# Shaping a minibinder for a bacterial nucleotidyltransferase domain

The target is a bacterial protein containing a polymerase beta nucleotidyltransferase domain. Its binding site is a patch of exposed aromatic and other nonpolar side chains, bordered by charged residues.

Target sequence: MEEFYHNLITEKSFQTLQDIRKKLDFILIGGWAVFLYTKSLKSKDIDIIVDFNVLEKIRLKFDLKKNERLKKYEIKIENTDIDIYVPFFSELGLPVEAIKSSVVSLEGFNVPSIEALLLLKLFAYSERKGTLKGKKDIIDIFSLLQTRSINWQEYKGIVKKYNFKAQSKELESILKTQRQVKELGLLSHKFSQLKKEVLEGLSTGSFDKQT

The starting minibinder, 71 residues long: DLIAVLSPRSFRQFYQFADIVGEDDGDDDGSGRFNRSSFTKNDDGSWTVKATSKRNKKLLRRFLRELRRQQ

A model of the two together, with the target as the first chain:
Amino acid sequence: MEEFYHNLITEKSFQTLQDIRKKLDFILIGGWAVFLYTKSLKSKDIDIIVDFNVLEKIRLKFDLKKNERLKKYEIKIENTDIDIYVPFFSELGLPVEAIKSSVVSLEGFNVPSIEALLLLKLFAYSERKGTLKGKKDIIDIFSLLQTRSINWQEYKGIVKKYNFKAQSKELESILKTQRQVKELGLLSHKFSQLKKEVLEGLSTGSFDKQT
Amino acid sequence: DLIAVLSPRSFRQFYQFADIVGEDDGDDDGSGRFNRSSFTKNDDGSWTVKATSKRNKKLLRRFLRELRRQQ
Repeated sequence: MEEFYHNLITEKSFQTLQDIRKKLDFILIGGWAVFLYTKSLKSKDIDIIVDFNVLEKIRLKFDLKKNERLKKYEIKIENTDIDIYVPFFSELGLPVEAIKSSVVSLEGFNVPSIEALLLLKLFAYSERKGTLKGKKDIIDIFSLLQTRSINWQEYKGIVKKYNFKAQSKELESILKTQRQVKELGLLSHKFSQLKKEVLEGLSTGSFDKQT
Repeated sequence: DLIAVLSPRSFRQFYQFADIVGEDDGDDDGSGRFNRSSFTKNDDGSWTVKATSKRNKKLLRRFLRELRRQQ
């Protein structure tokens, strides 16, 4: 019963996402962006970054609400919540311009690079540890790591340029305390192997022979 | 007063930010609005922005912090 209802919600969320892709220019972030890279955990909510001109188009068509505390805008389409982030106002950890410079096309969506997306998730996690959303963030973080597609030199470059050391230390803390991610089948040896690979990637001297 | 000098591109970004995000503040007491006297176009094409109220200082400070991080 509960699992069937959850599947209906995520299916509706994805349909809404496909509909707005046809109508609005945006960068997709959050759980759906993670899903596009990983095919692991579907999302209930939609998280998008838009420029100011697109925000105004949204305002004219929808009941756009400003969330001053969380530095975002919000609309609801049917039963799907859509969080809307904009330059200079929103606090995503990385400046929106850095996110824009990393954008790639994935399945018809504009998404951040996997490295930028990981850092966005680490920032979100640091703000909401110990919550249900924080538990999902852990799954999303490990689903991205599990792809083994992260270029650690690019990751470190972003960390250095935007002074993201606290979030990178958060990743190290997660690796030290997490023992498994059963939702991803990361148990025992598989988890230990992934952890070892990530710790090696984070080490400056292990793989970096390039300038 | 908080004063910043912005390139033409950064000024256009600030103007949009202040117009759209600053106007969305819930209270219409006038203290959160930039006006024509807040902006001065300099001879080299740059713009000087002056923020006097606490709300305008917060808005400009927010913009400058983000702008510096992009460099």

All structures and binding outcomes here come from computation, not measurement. At the start, the binder's first helix lies across target F52, F88 and F89, while its second follows the target loop from F88 to P95. Each design is compared with the parent sequence, meaning the best one so far.

## R62K/L67F

What happens if binder R62 becomes lysine and L67 becomes phenylalanine? The modelled interaction gets much weaker. In the parent sequence, R62 forms a salt bridge with target E91 and hydrogen bonds to the backbone of F88 and S90, while L67 only grazes F88. The variant cannot be placed reliably, so lost bonds and crowding both remain possible causes.

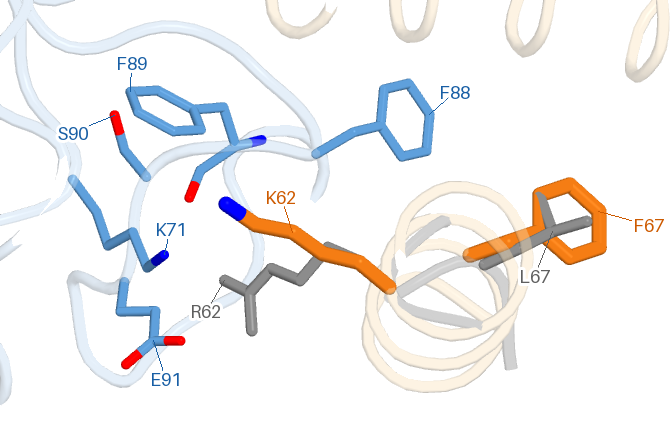
R62K/L67F overlaid on the parent pose near target F88, S90 and E91, with old side chains gray, new ones orange and target residues blue. These views use one predicted model apiece and draw its polar contacts as dashes; a bond that most other predictions lack is treated as absent in the text.

## Q16L/I20F/E66R

Suppose helix 1 takes a leucine and a phenylalanine, and position 66 reverses charge? Predicted binding weakens, leaving the pose uncertain. Binder Q16 and I20 originally rest on target F52, and E66 on F88 and P95. A ring at 20 may be too bulky, though no change is tested alone.

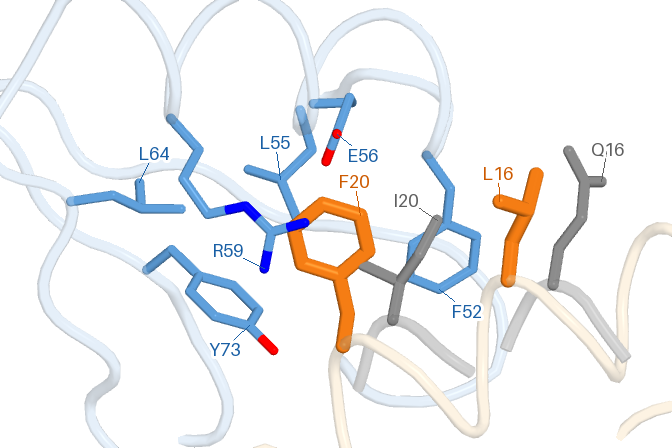
Q16L and I20F near target F52, E56 and R59.

## Q70L

How does leucine fare at the end of helix 2? It weakens the modelled interaction. Binder Q70 lies against target P95 and E97, and with no dependable pose for the leucine, the contacts do not explain the loss.

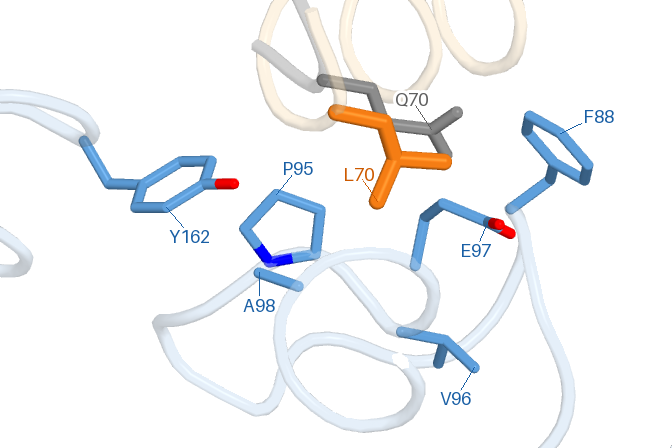
Q70L overlaid on the parent pose near target P95 and E97.

## F17T/E66Y

Can the binder trade a ring at 17 for one at 66? The computed interaction becomes far weaker, with no settled pose. Binder F17 nestles among target F52, F88 and F89. Small, polar threonine probably cannot fill that space, although the tyrosine may also contribute.

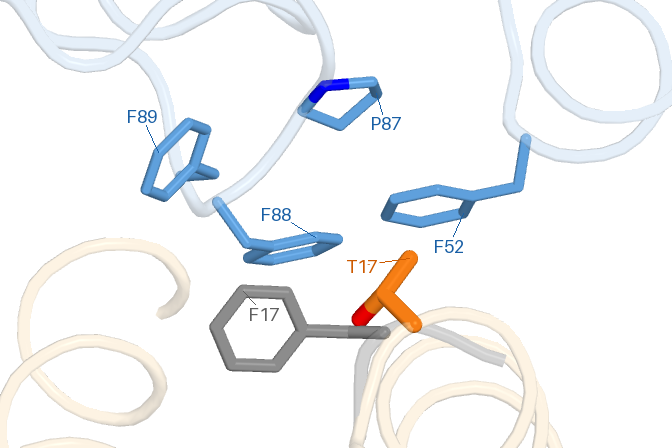
F17T overlaid on the parent pose among target F52, F88 and F89.

## K50T

What does threonine do in the binder's third strand? Predicted strength stays about the same. Neither residue at 50 makes lasting contact with the target, and the lysine stays.

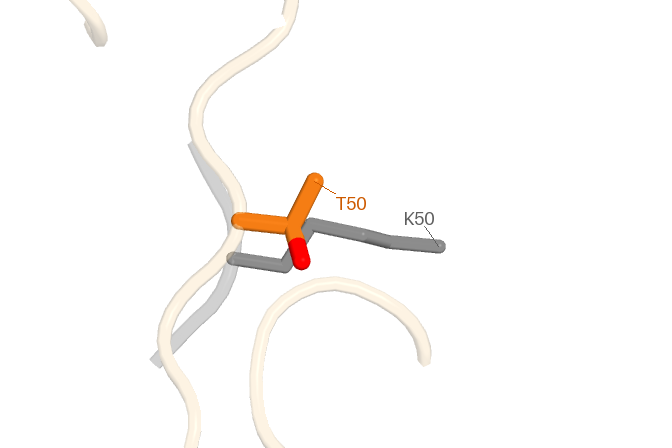
K50T, with no target residue close enough to draw.

## Q16Y/V21P/R69K

What about tyrosine and proline in helix 1, with lysine in helix 2? The modelled interaction weakens sharply, and no reliable pose emerges. In the parent sequence, Q16 and V21 touch target F52, V21 makes a backbone hydrogen bond to target K66, and R69 bonds to the backbone of target G93. Proline lacks an amide hydrogen and distorts helices, making it a plausible culprit.

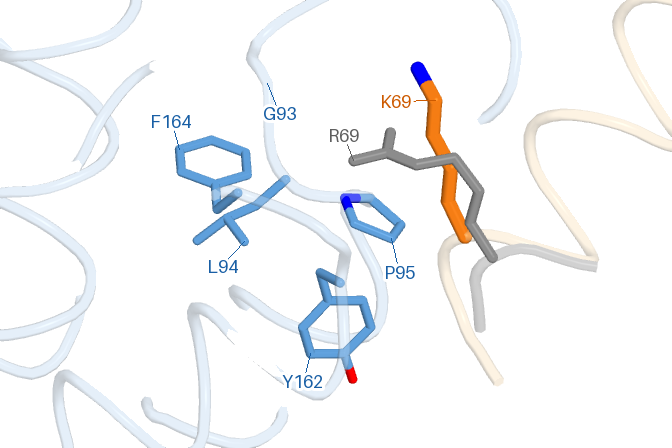
R69K overlaid on the parent pose near target G93, P95 and Y162.

## Q16L/I20F/S38A

How do Q16L and I20F behave alongside an alanine in a binder loop? Again the predicted interaction is weaker and the pose uncertain. Binder S38 has no steady target contact, so suspicion falls on the repeated pair beside target F52.

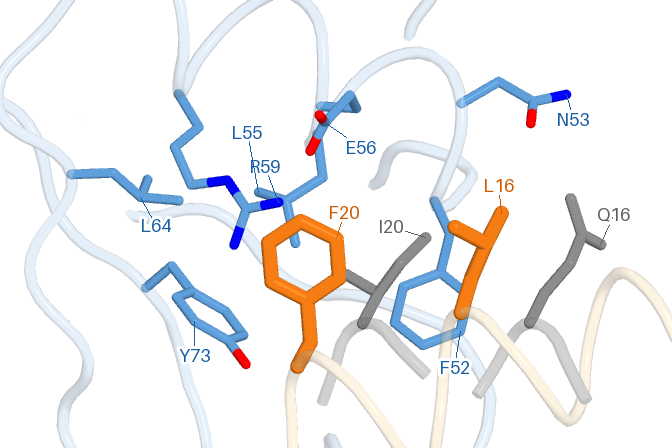
Q16L and I20F near target F52, N53 and E56.

## D19R/I20V

What follows from reversing the charge at 19 and shortening the side chain at 20? The modelled interaction gets stronger, and both changes carry forward. Binder D19 had no steady partner, whereas R19 forms a salt bridge with target E56. V20 keeps isoleucine's contacts with target F52 and E56. The new charge pair is a reasonable explanation, but valine may share the credit.

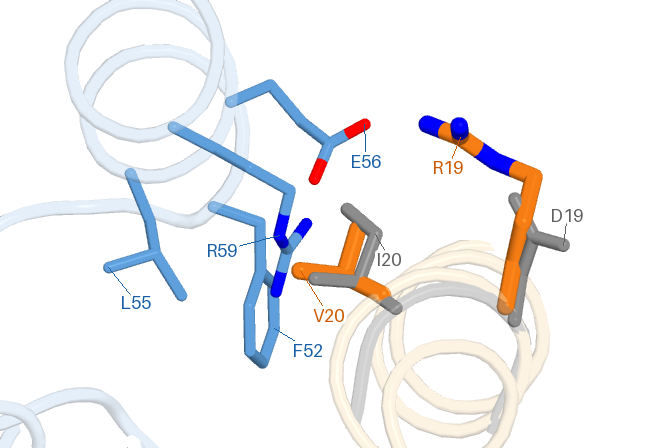
D19R/I20V beside target F52, E56 and R59.

## F17L/V20Y

Now what if position 17 takes leucine and 20 takes tyrosine? Predicted binding is much weaker, without a trustworthy pose. Leucine may cover the target's phenylalanines less well than F17, and tyrosine may crowd target F52 and E56. Both readings agree with the earlier designs at these positions.

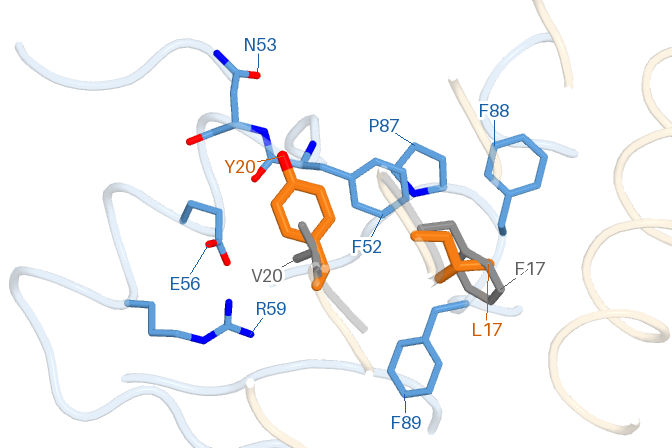
F17L/V20Y overlaid on the parent pose near target F52, E56, F88 and F89.

## V5T/Q13R/E66Q

Where do threonine at 5, arginine at 13 and glutamine at 66 lead? To a stronger modelled interaction, so all three join the parent sequence. Binder Q13 touched only target F88. R13 also reaches F52 and forms salt bridges with D51 and E97, despite target K100 nearby. Binder Q66 stays on F88 and adds a hydrogen bond to the target's S90 backbone, while position 5 remains out of contact.

Elsewhere, binder K58 and R62 pair with target E68, and binder D24 loses its hold on target Y73. A more positive binder face plausibly suits the site's acidic residues, though the changes are not separated.

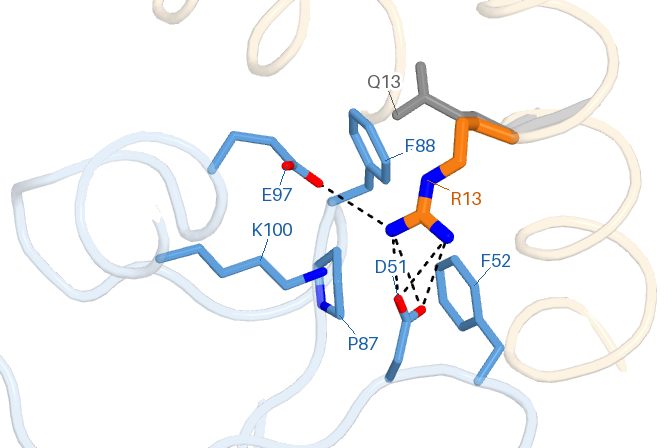
Q13R among target D51, F52, F88, E97 and K100.

## Q16G/E23P/L67Y

How do the helices respond to glycine, proline and tyrosine? The computed interaction weakens greatly, and its geometry is unresolved. Glycine removes the side chain that lay on target F52. Binder E23 had no steady contact and L67 only brushed target F88, so a destabilized helix 1 or excess bulk at 67 could also be responsible.

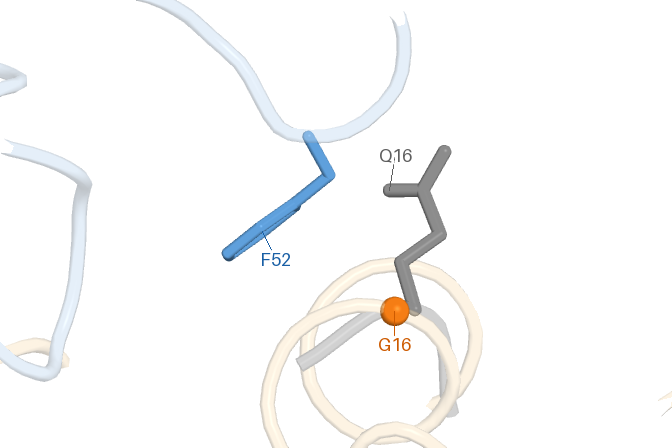
Q16G overlaid on the parent pose beside target F52.

## R13Y/E23W/Q66E

What if positions 13 and 23 turn aromatic while 66 returns to glutamate? The result is a far weaker modelled interaction with no clear pose. Tyrosine cannot reproduce R13's salt bridges to target D51 and E97, and glutamate cannot donate Q66's hydrogen bond. The tryptophan's part is unknown.

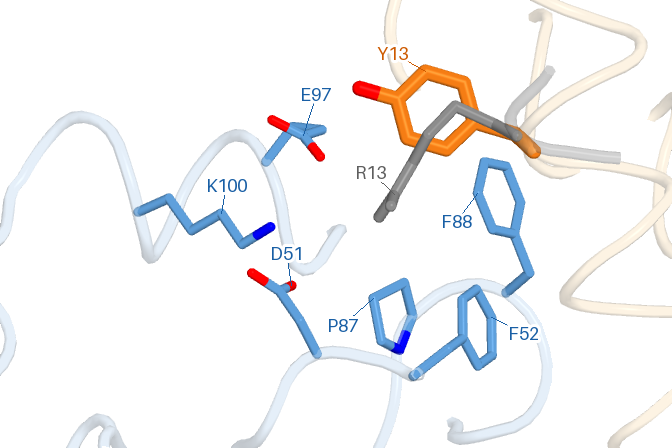
R13Y near target D51, F88 and E97.

## Q16M/K58R/Q66E

And if that glutamate comes with methionine at 16 and arginine at 58? Predicted binding gets weaker. Binder M16 still touches target F52, but R58 lacks lysine's salt bridge to E68. Binder E66 lies on F88 and P95 without the S90 bond, and R13 loses target D51 and F52. Any of these losses could matter.

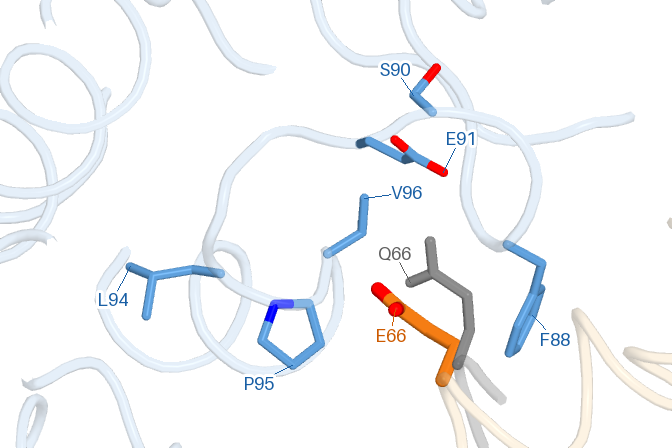
Q66E beside target F88, S90 and P95.

## Q70L

What does leucine at 70 do in the present parent sequence? This time the modelled interaction strengthens, and the change is kept. Binder L70 retains glutamine's contacts with target P95 and E97 and adds F88 and A98, extending the nonpolar interface. The same change hurt earlier, so its effect depends on the changes adopted since, perhaps E66Q one helical turn away.

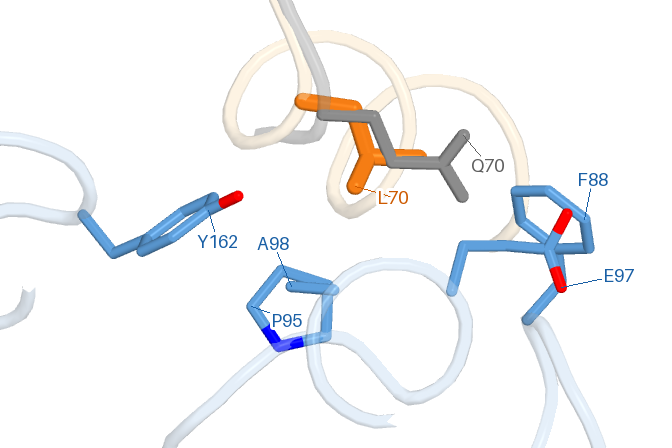
Q70L against target F88, P95, E97 and A98.

## R62Q

What comes of removing the charge at 62? Computed binding holds about level, and the parent sequence keeps arginine. Glutamine gives up the salt bridge to target E68 and contact with F88, but stays on F89 and hydrogen bonds to its backbone, which may compensate. This tolerance hints that L67F mattered in R62K/L67F, albeit in a different background.

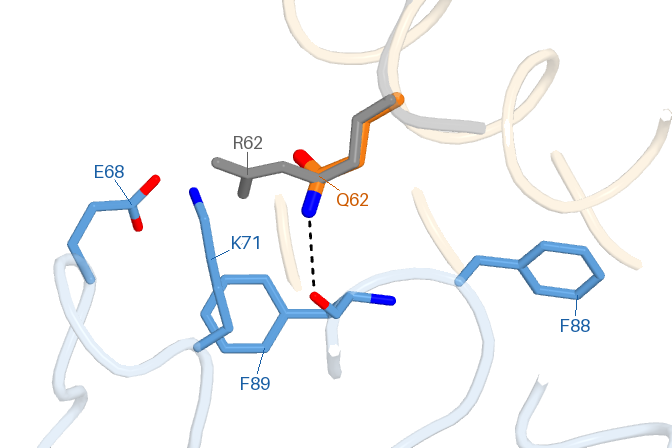
R62Q near target E68, F88 and F89.

## Q16E

Does a negative charge at 16 make a difference? The modelled interaction is essentially unchanged, and glutamine stays. Both side chains rest on target F52, suggesting that their similar shape matters more than charge.

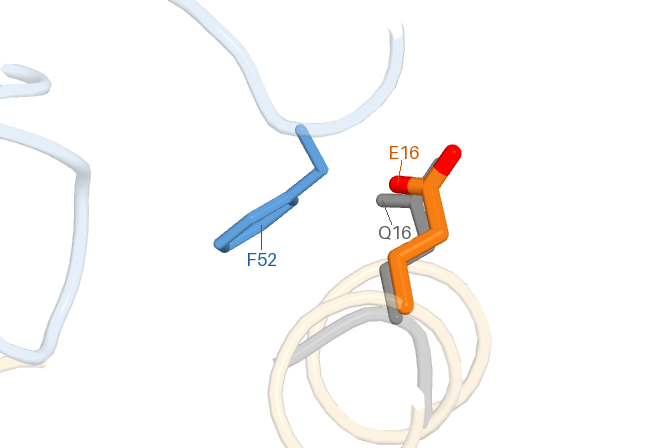
Q16E beside target F52.

## What this target wants

The best design carries V5T/Q13R/D19R/I20V/E66Q/Q70L. It has a confidently modelled interface and is predicted to bind far more strongly than the start.

Its sequence: DLIATLSPRSFRRFYQFARVVGEDDGDDDGSGRFNRSSFTKNDDGSWTVKATSKRNKKLLRRFLRQLRRLQ

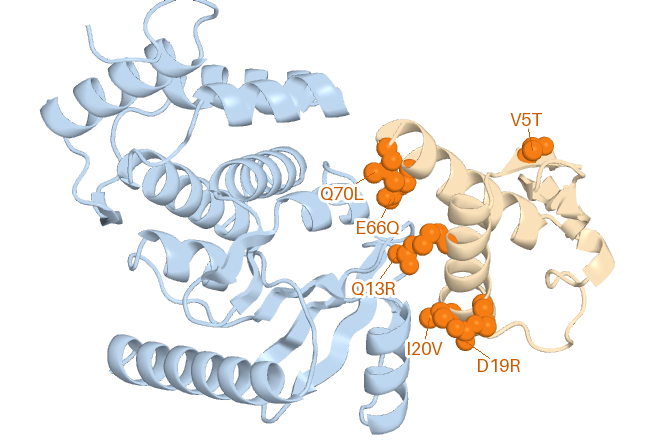
The final complex, with the target pale blue, the binder pale orange and changed side chains as orange spheres.

The predictions favor a nonpolar core over target F52, F88 and F89, built from binder F17 and F63 with compact aliphatic residues at 20 and 21. Leucine at 70 extends it toward target A98, but helps only in the later background.

Around that core, they favor complementary polar groups: binder R13 against target D51 and E97, binder K58 against target E68, binder D24 and D25 against the basic patch of target R59 and K66, and a neutral hydrogen bond donor at 66. Binder R19 arrives with a gain, though its salt bridge is not a steady feature of the final interface. Position 16 tolerates glutamate, and 62 tolerates glutamine.

Designs with a smaller residue at 17, aromatic rings at 20 or 67, or proline or glycine in helix 1 are all predicted to bind more weakly. These changes look best avoided, although each appears only in combination with others.